The target was HPr, a small phosphocarrier protein from a gammaproteobacterium, and the binder was a helical minibinder of 91 residues.

Target sequence: MSEPMVIRHCCKIVNNHGLHTRSAAAIVELAKRFQCSIVLSSDKGESDATDMLRLMLLEASIDKEICIEASGEGAKEAVIAMTELIETGFGE

Starting binder sequence: SSEELARLRKEIAERMLKAAFYVVEMYEYMPPEDVDKFDDRLFRIVKAYAGAKTEDELRKVLEEIDDFLEIIEELYEKAVAAAKKKKKKKQ

A model of the two together, with the target as the first chain:
């Protein structure tokens, strides 16, 4: 029995609106495609990637750092996908 | 009291989630620049919730989210109804 590996990567918010209702919803939808645990964090706190309200409370605006931590099956793929979503400005 | 604070936080959180659902859905029916204004207002309420520490502050946030919900529920219903009319007219 081994501890699950935690994959961590930090990136910056690039869209003008930052982490708002629509972008938080995009994170939740992406996170649901993976079976691993995904946690996002900012200087304001942490949120499970499936918790829309807590994601909004991260209060992440443009140029703020967001860190992604994932563990479990598919964690590396989840971090890559989440990083791409954030770095493309949530497709907006 | 700590029980009242927890009750208020739960009620506000439930309402903010409902409001978030409407805001996300409104992008399907309204120009994005119009919906962005409601998204900005919801975000300000979420920030007020995060900073609220007393019962009085939480009650003010509850009032704000209730007022917001009343507005967006009506707008959403009107937008959906308008979309249905456009669908019938095109047929």
């Amino acid at each position: 029995m081994s501890e699950p590996m935690v994959i961590r990567h930090c990136c910056k918010i690039v869209n003008n609106h930052g982490l708002h209702t629509r972008s938080a919803a995009a994170i939740v939808e992406l996170a649901k495609r993976f079976q691993c645990s995904i946690v996002l964090s900012s200087d304001k706190g942490e949120s499970d990637a499936t918790d829309m309200l807590r994601l909004m409370l991260l209060e992440a605006s443009i140029d703020k750092e967001i860190c992604i931590e994932a563990s479990g099956e598919g964690a590396k793929e989840a971090v890559i996908a989440m990083t791409e979503l954030i770095e493309t400005g949530f497709g907006e | 009291s700590s029980e009242e604070l927890a009750r208020l936080r739960k009620e506000i959180a439930e309402r903010m989630l409902k409001a978030a659902f409407y805001v996300v859905e409104m992008y399907e029916y309204m120009p994005p620049e119009d919906v962005d204004k409601f998204d900005d207002r919801l975000f300000r309420i979420v920030k007020a919730y995060a900073g609220a520490k007393t019962e009085d502050e939480l009650r003010k946030v509850l009032e704000e989210i209730d007022d917001f919900l009343e507005i967006i529920e009506e707008l959403y219903e009107k937008a959906v109804a308008a979309a249905k009319k456009k669908k019938k007219k095109k047929q």

The site on HPr combined a polar patch (loop residues H17 and H20, helical T21 and R22) with a hydrophobic helical surface (A25, M52, L53, M56 and L57), bordered by E59 in a loop. The binder faced it with its first two helices. All structures and binding effects described here were predicted by computer, not measured. Each design made swaps in the template, the best binder up to that point, and was compared with it.

The first design changed D to M at position 36 and F to Y at position 43, both in helix 2. D36 had rested against target H17, while F43 only grazed target L19, M56 and E59. The modelled interface improved, and this became the template. M36 reached target H20 as well as H17, and Y43 settled against target M56. A flexible, nonpolar methionine may suit the histidine rings, but either swap could have supplied the gain.

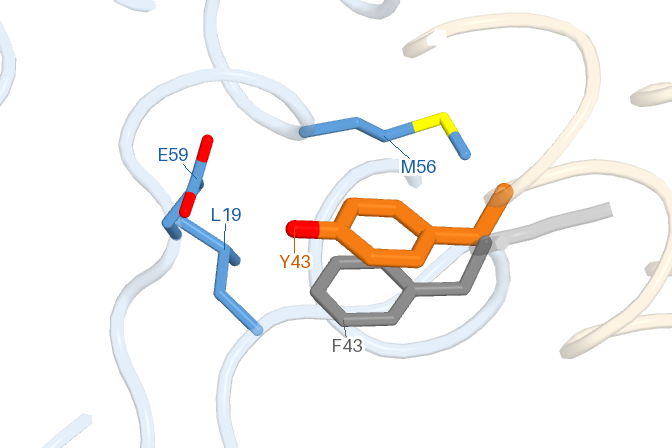
F to Y at position 43 near target L19, M56 and E59, with the old side chain gray, the new one orange and target residues blue. Here and below, any dashes link polar atoms that lie close in one sampled model; the discussion ignores those that don't recur across predictions.

Next came D to E at position 39 with K to Y at position 47. D39 had hydrogen-bonded to target H20 and T21, including the T21 backbone, and K47 had formed a salt bridge with target E59. Predicted binding was reduced. E39 kept the hydrogen bonds, but neither it nor M36 packed against H20 any longer. Y47 lay against target L57 and hydrogen-bonded to E59. The longer acid or the lost charge pair may have been responsible.

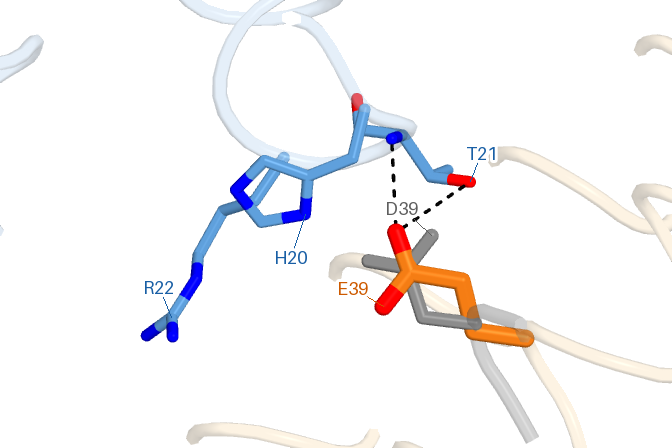
D to E at position 39, with target H20, T21 and R22.

D to P at position 39 was then paired with V to R at position 46, replacing that same aspartate and a valine that touched target L57. The modelled interface deteriorated severely. No reliable binding pose emerged, so new contacts could not be read. Proline disrupts helices and lacks aspartate's hydrogen-bonding groups, while arginine brings charge to a greasy surface, so both were plausible causes.

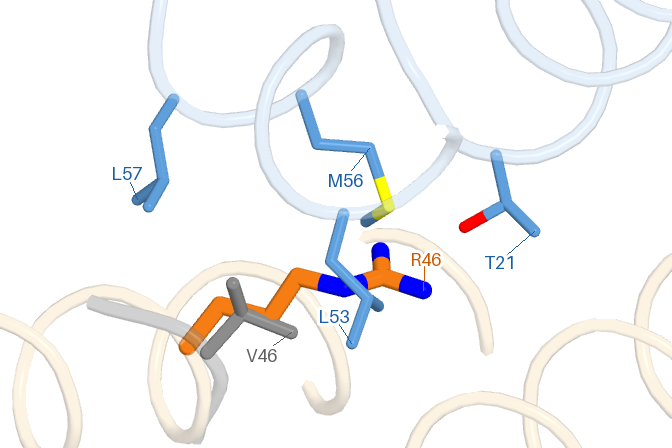
V to R at position 46, overlaid on the template's pose, with target T21, L53, M56 and L57.

V to A at position 24, in helix 1, shortened a side chain that sat against target T21 and A25. This design was predicted to bind more weakly. Alanine hardly reached either residue, suggesting that this template relied on valine to fill the space.

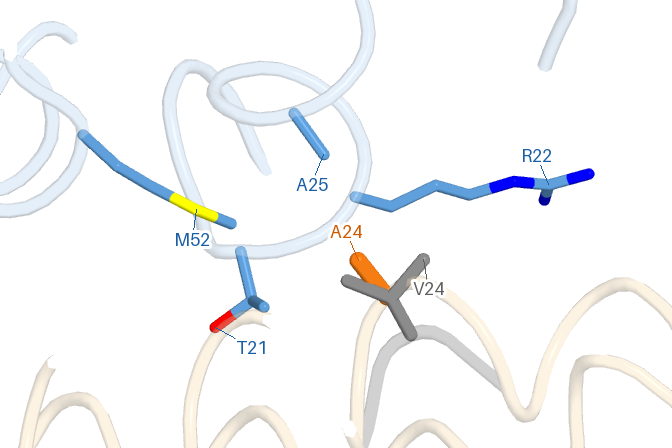
V to A at position 24, with target T21, R22, A25 and M52.

Another design combined D to E at position 39, the hydrogen-bonding partner of target H20 and T21, with V to A at position 46, beside target L57. Predicted binding was sharply reduced. E39 held T21 but lost H20, and A46 only brushed target M56 and L57. Binder L42 gained contact with M56, but A50 lost L57 and M36 lost H20. Both the polar and hydrophobic patches seem to have loosened.

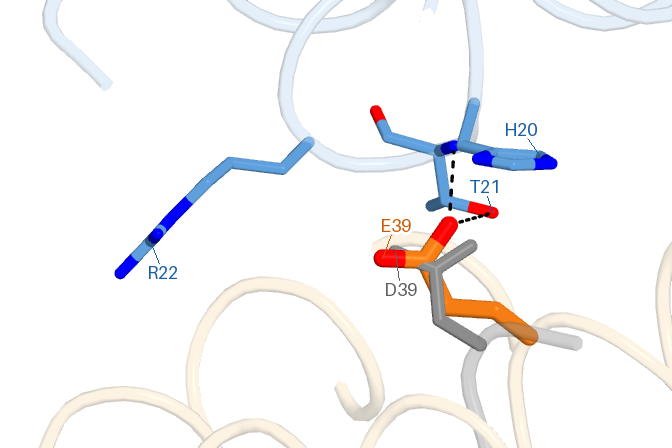
D to E at position 39, beside target H20, T21 and R22.

E to D at position 28 altered a helix 1 residue with no lasting target contact. Predicted binding was essentially unchanged, and the template stayed. The shorter acid also made no stable contact.

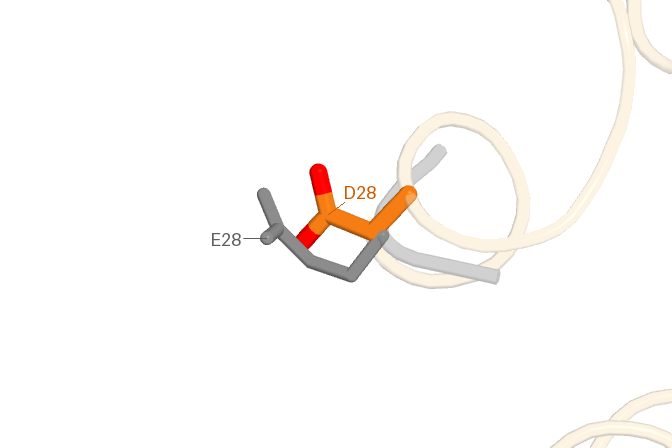
E to D at position 28, with no target residue close enough to draw.

Also in helix 1, A to V at position 13 accompanied A to Y at position 20. A13 had skimmed target L53, and A20 had nestled against target M52. The pair was predicted to be damaging. V13 remained marginal, while Y20 touched target T21, A25, M52 and M56 and hydrogen-bonded to the backbones of T21 and A25. These added contacts did not explain the loss, though a large ring in an alanine's space may have strained the fit.

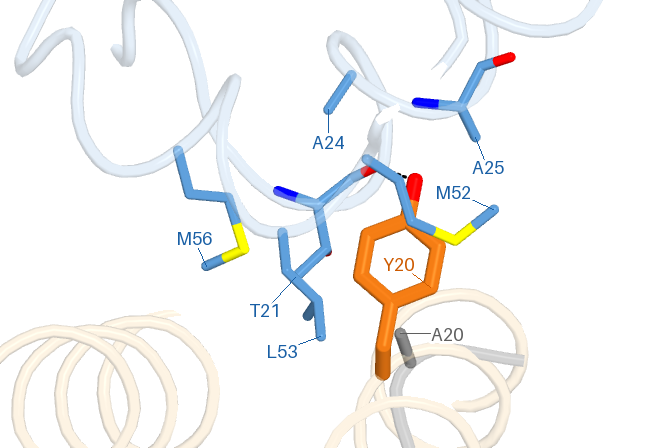
A to Y at position 20, with target T21, A25, M52 and M56.

A to T at position 13 was tried with Y to F at position 43, which restored the original residue there. A13 had been at the fringe of target L53, and Y43 against target M56. This design was predicted to bind more tightly and became the template. T13 still scarcely met L53, but F43 touched target M56 and E59, and binder V46 gained target L53. Dropping the hydroxyl may have let helix 2 seat better, although threonine's share was unresolved.

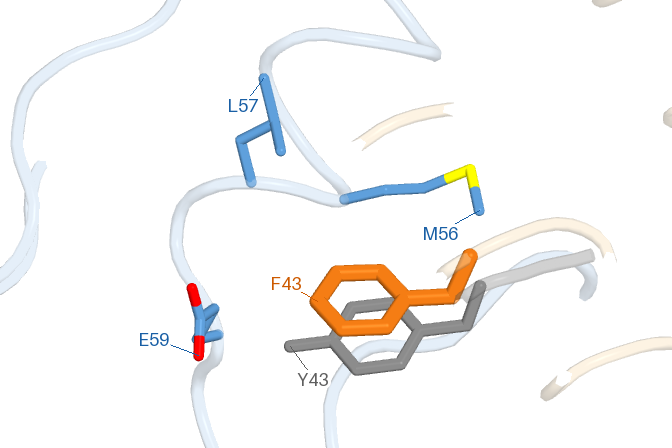
Y to F at position 43, with target M56, L57 and E59.

The following design made M to N at position 36 and V to F at position 46. M36 had contacted target H17, and V46 target L53 and L57. The modelled interface deteriorated markedly. N36 still met H17, and F46 added target M56, so the contacts alone offered no explanation. The rigid ring may have been too bulky, or asparagine a poor substitute for methionine.

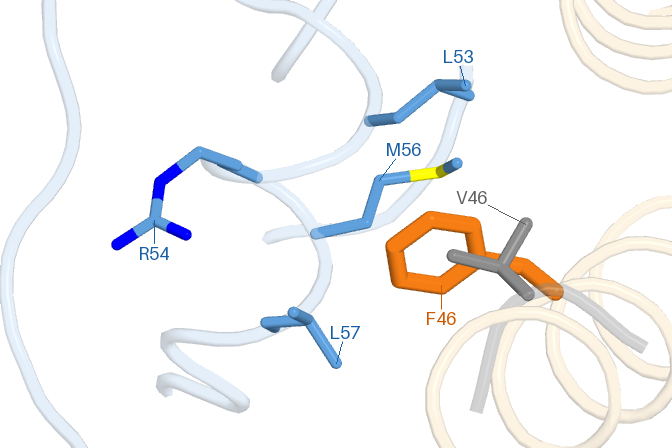
V to F at position 46, with target L53, M56 and L57.

Y to Q at position 27 came with M to K at position 36. Y27, in helix 1, had hydrogen-bonded to target H20 and leaned on R22, while M36 lay against target H17. Together they were predicted to be highly damaging. Q27 kept R22 and K36 kept H17, but the hydrogen bond vanished, as did binder V46's contact with target L53. Losing the ring, or adding positive charge near the histidines and arginine, could account for this.

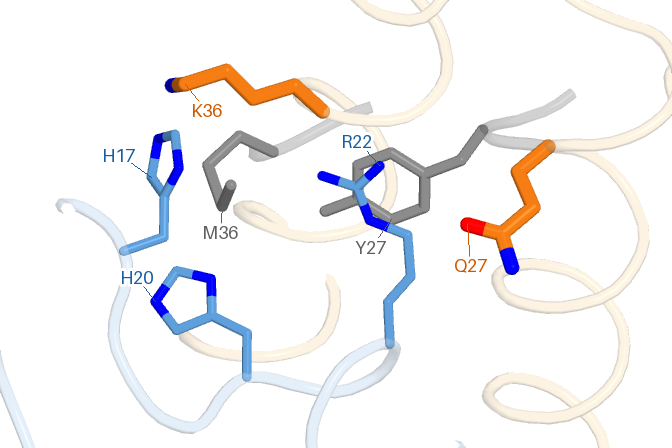
Y to Q at position 27 and M to K at position 36, with target H17, H20 and R22.

V to N at position 24 and I in place of Y at position 27 removed a valine touching target T21 and the tyrosine spanning target H20 and R22. This design was predicted to bind much more weakly. N24 only grazed T21 and R22, and I27 retained R22 without bonding to H20. A polar residue had replaced a nonpolar one and the hydroxyl was gone, and either may have mattered.

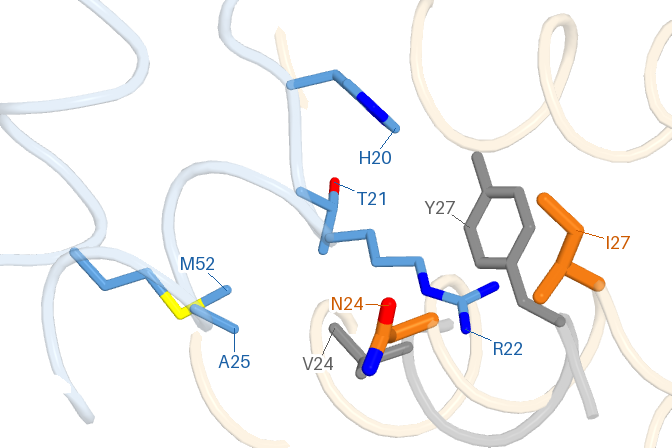
V to N at position 24 and Y to I at position 27, with target H20, T21, R22 and A25.

V to L at position 23 enlarged a helix 1 residue in contact with target T21. The swap was predicted to be advantageous and entered the template. L23 touched the same threonine, and binder L42 now reached target M56. Leucine's extra reach and greater preference for helices may have firmed up the fit.

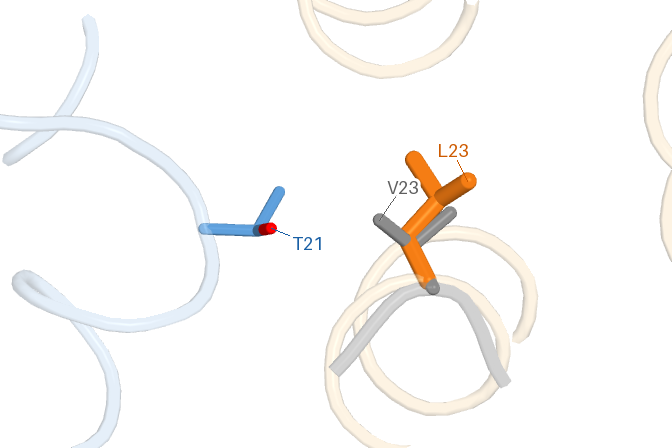
V to L at position 23, with target T21.

In binder helix 3, D to E at position 56 changed a residue with no persistent target contact. It was predicted to be tolerated, without gain, and was not kept. Glutamate likewise stayed clear of the target.

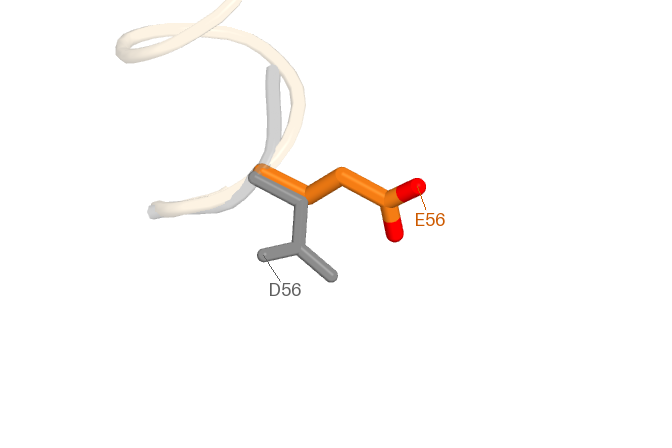
D to E at position 56, with no target residue within drawing range.

E to D at position 28 was revisited in the current template, where the glutamate still lacked a stable partner. Predicted binding was again about the same, and the template stood. This time D28 formed a salt bridge with target R22, but exposed charge pairs compete with water and often add little.

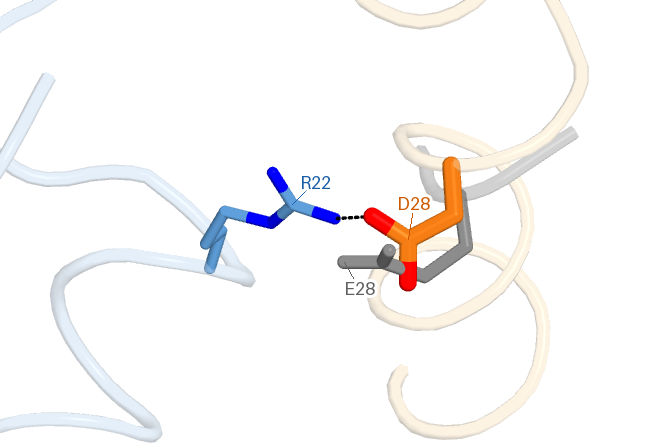
E to D at position 28, with target R22.

F to E at position 21 and F to I at position 43 replaced aromatic residues in both helices. F21 had covered target M52, and F43 target M56, L57 and E59. The modelled interface deteriorated. E21 made no lasting contact, and I43 only skimmed target H20 and M56. Lost hydrophobic coverage was the likely cause, though the swaps were not separated.

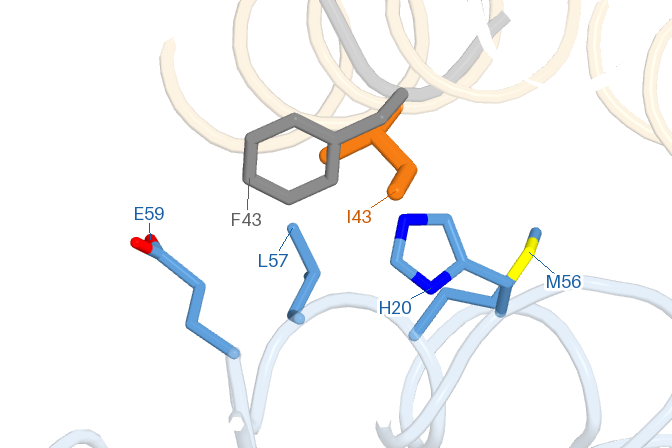
F to I at position 43, with target H20, M56, L57 and E59.

V to L at position 46 lengthened the side chain resting on target L53 and L57. Predicted binding was improved, making this the template. L46 kept both leucines and added target M56, which binder L42 released. Phenylalanine had touched the same residues, so leucine's moderate size and flexibility probably mattered as well as its reach.

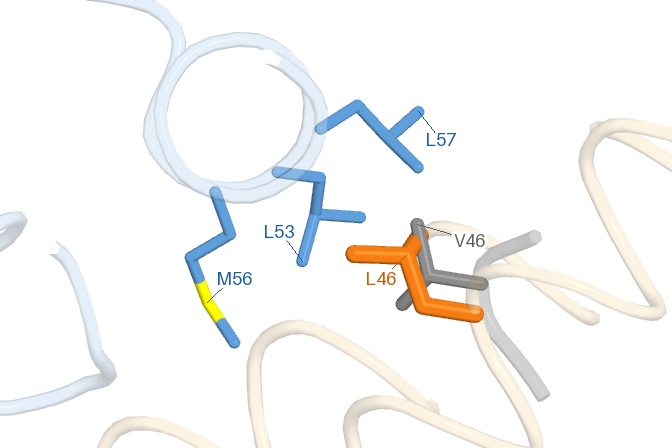
V to L at position 46, with target L53, M56 and L57.

Y to D at position 27 replaced the ring that lay against target H20 and R22 and hydrogen-bonded to H20. The design was predicted to bind more weakly. D27 formed a salt bridge with R22 but lost H20. Binder L23, V24 and M36 also lost contact with target T21, A25 and H20, respectively. Tyrosine apparently supported the surrounding interface in a way a charge pair could not.

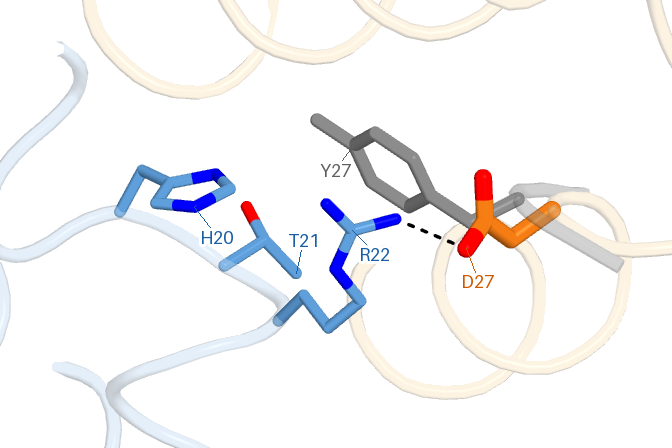
Y to D at position 27, with target H20, T21 and R22.

V to A at position 24 was then repeated, with the valine again touching target T21 and A25. Predicted binding was essentially unchanged, and valine stayed. A24 lost A25 but this time held T21. The intervening swaps, perhaps the neighboring L23, may have made valine less important.

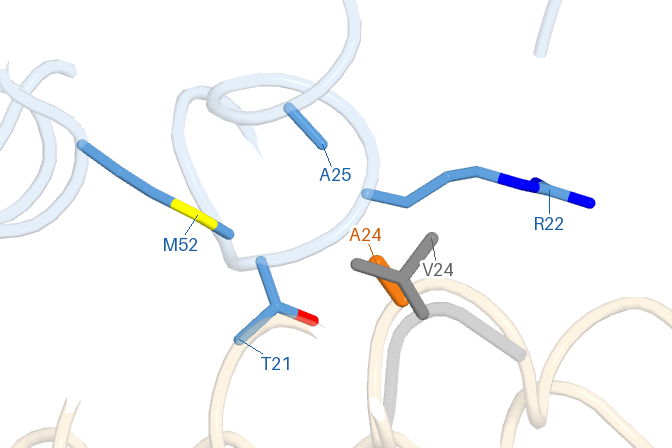
V to A at position 24, beside target T21, R22, A25 and M52.

The best design overall was the template carrying A to T at position 13, V to L at position 23, D to M at position 36 and V to L at position 46. It had a confidently modelled interface and was predicted to bind far more tightly than the starting binder.

Final binder sequence: SSEELARLRKEITERMLKAAFYLVEMYEYMPPEDVMKFDDRLFRILKAYAGAKTEDELRKVLEEIDDFLEIIEELYEKAVAAAKKKKKKKQ

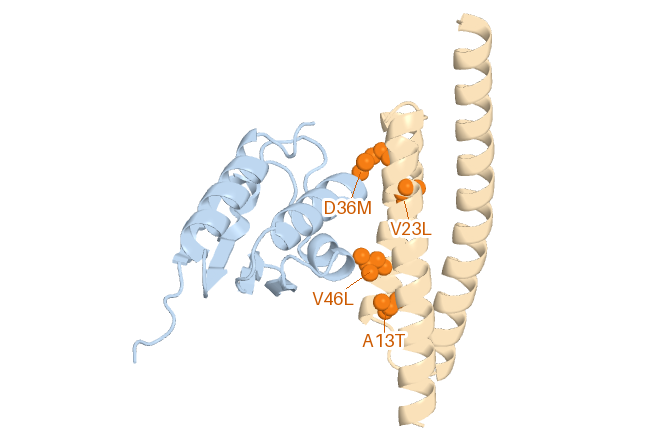
The final complex, with the target pale blue, the binder pale orange and side chains that differ from the start as orange spheres.

At the target's polar patch, the predictions favored binder D39 hydrogen-bonding to H20 and T21, Y27 spanning H20 and R22, and M36 against the histidines. Beside target T21, they favored leucine at position 23 and a small nonpolar residue at 24, with valine the safer choice. On the hydrophobic surface, they favored leucine at 46 across target L53, M56 and L57. The best design also retained M16 and L17 against target L53, A20 and F21 against target M52, F43 and A50 against target L57, and K47 paired with target E59.

The predictions argued against replacing Y27 and, less certainly because these swaps came in pairs, against changing D39, enlarging A20, removing the rings at 21 and 43, putting N or K at 36, or making position 46 tiny, charged or aromatic. New salt bridges to target R22 brought no predicted gain. Well-fitted nonpolar side chains around the existing hydrogen bonds fared best.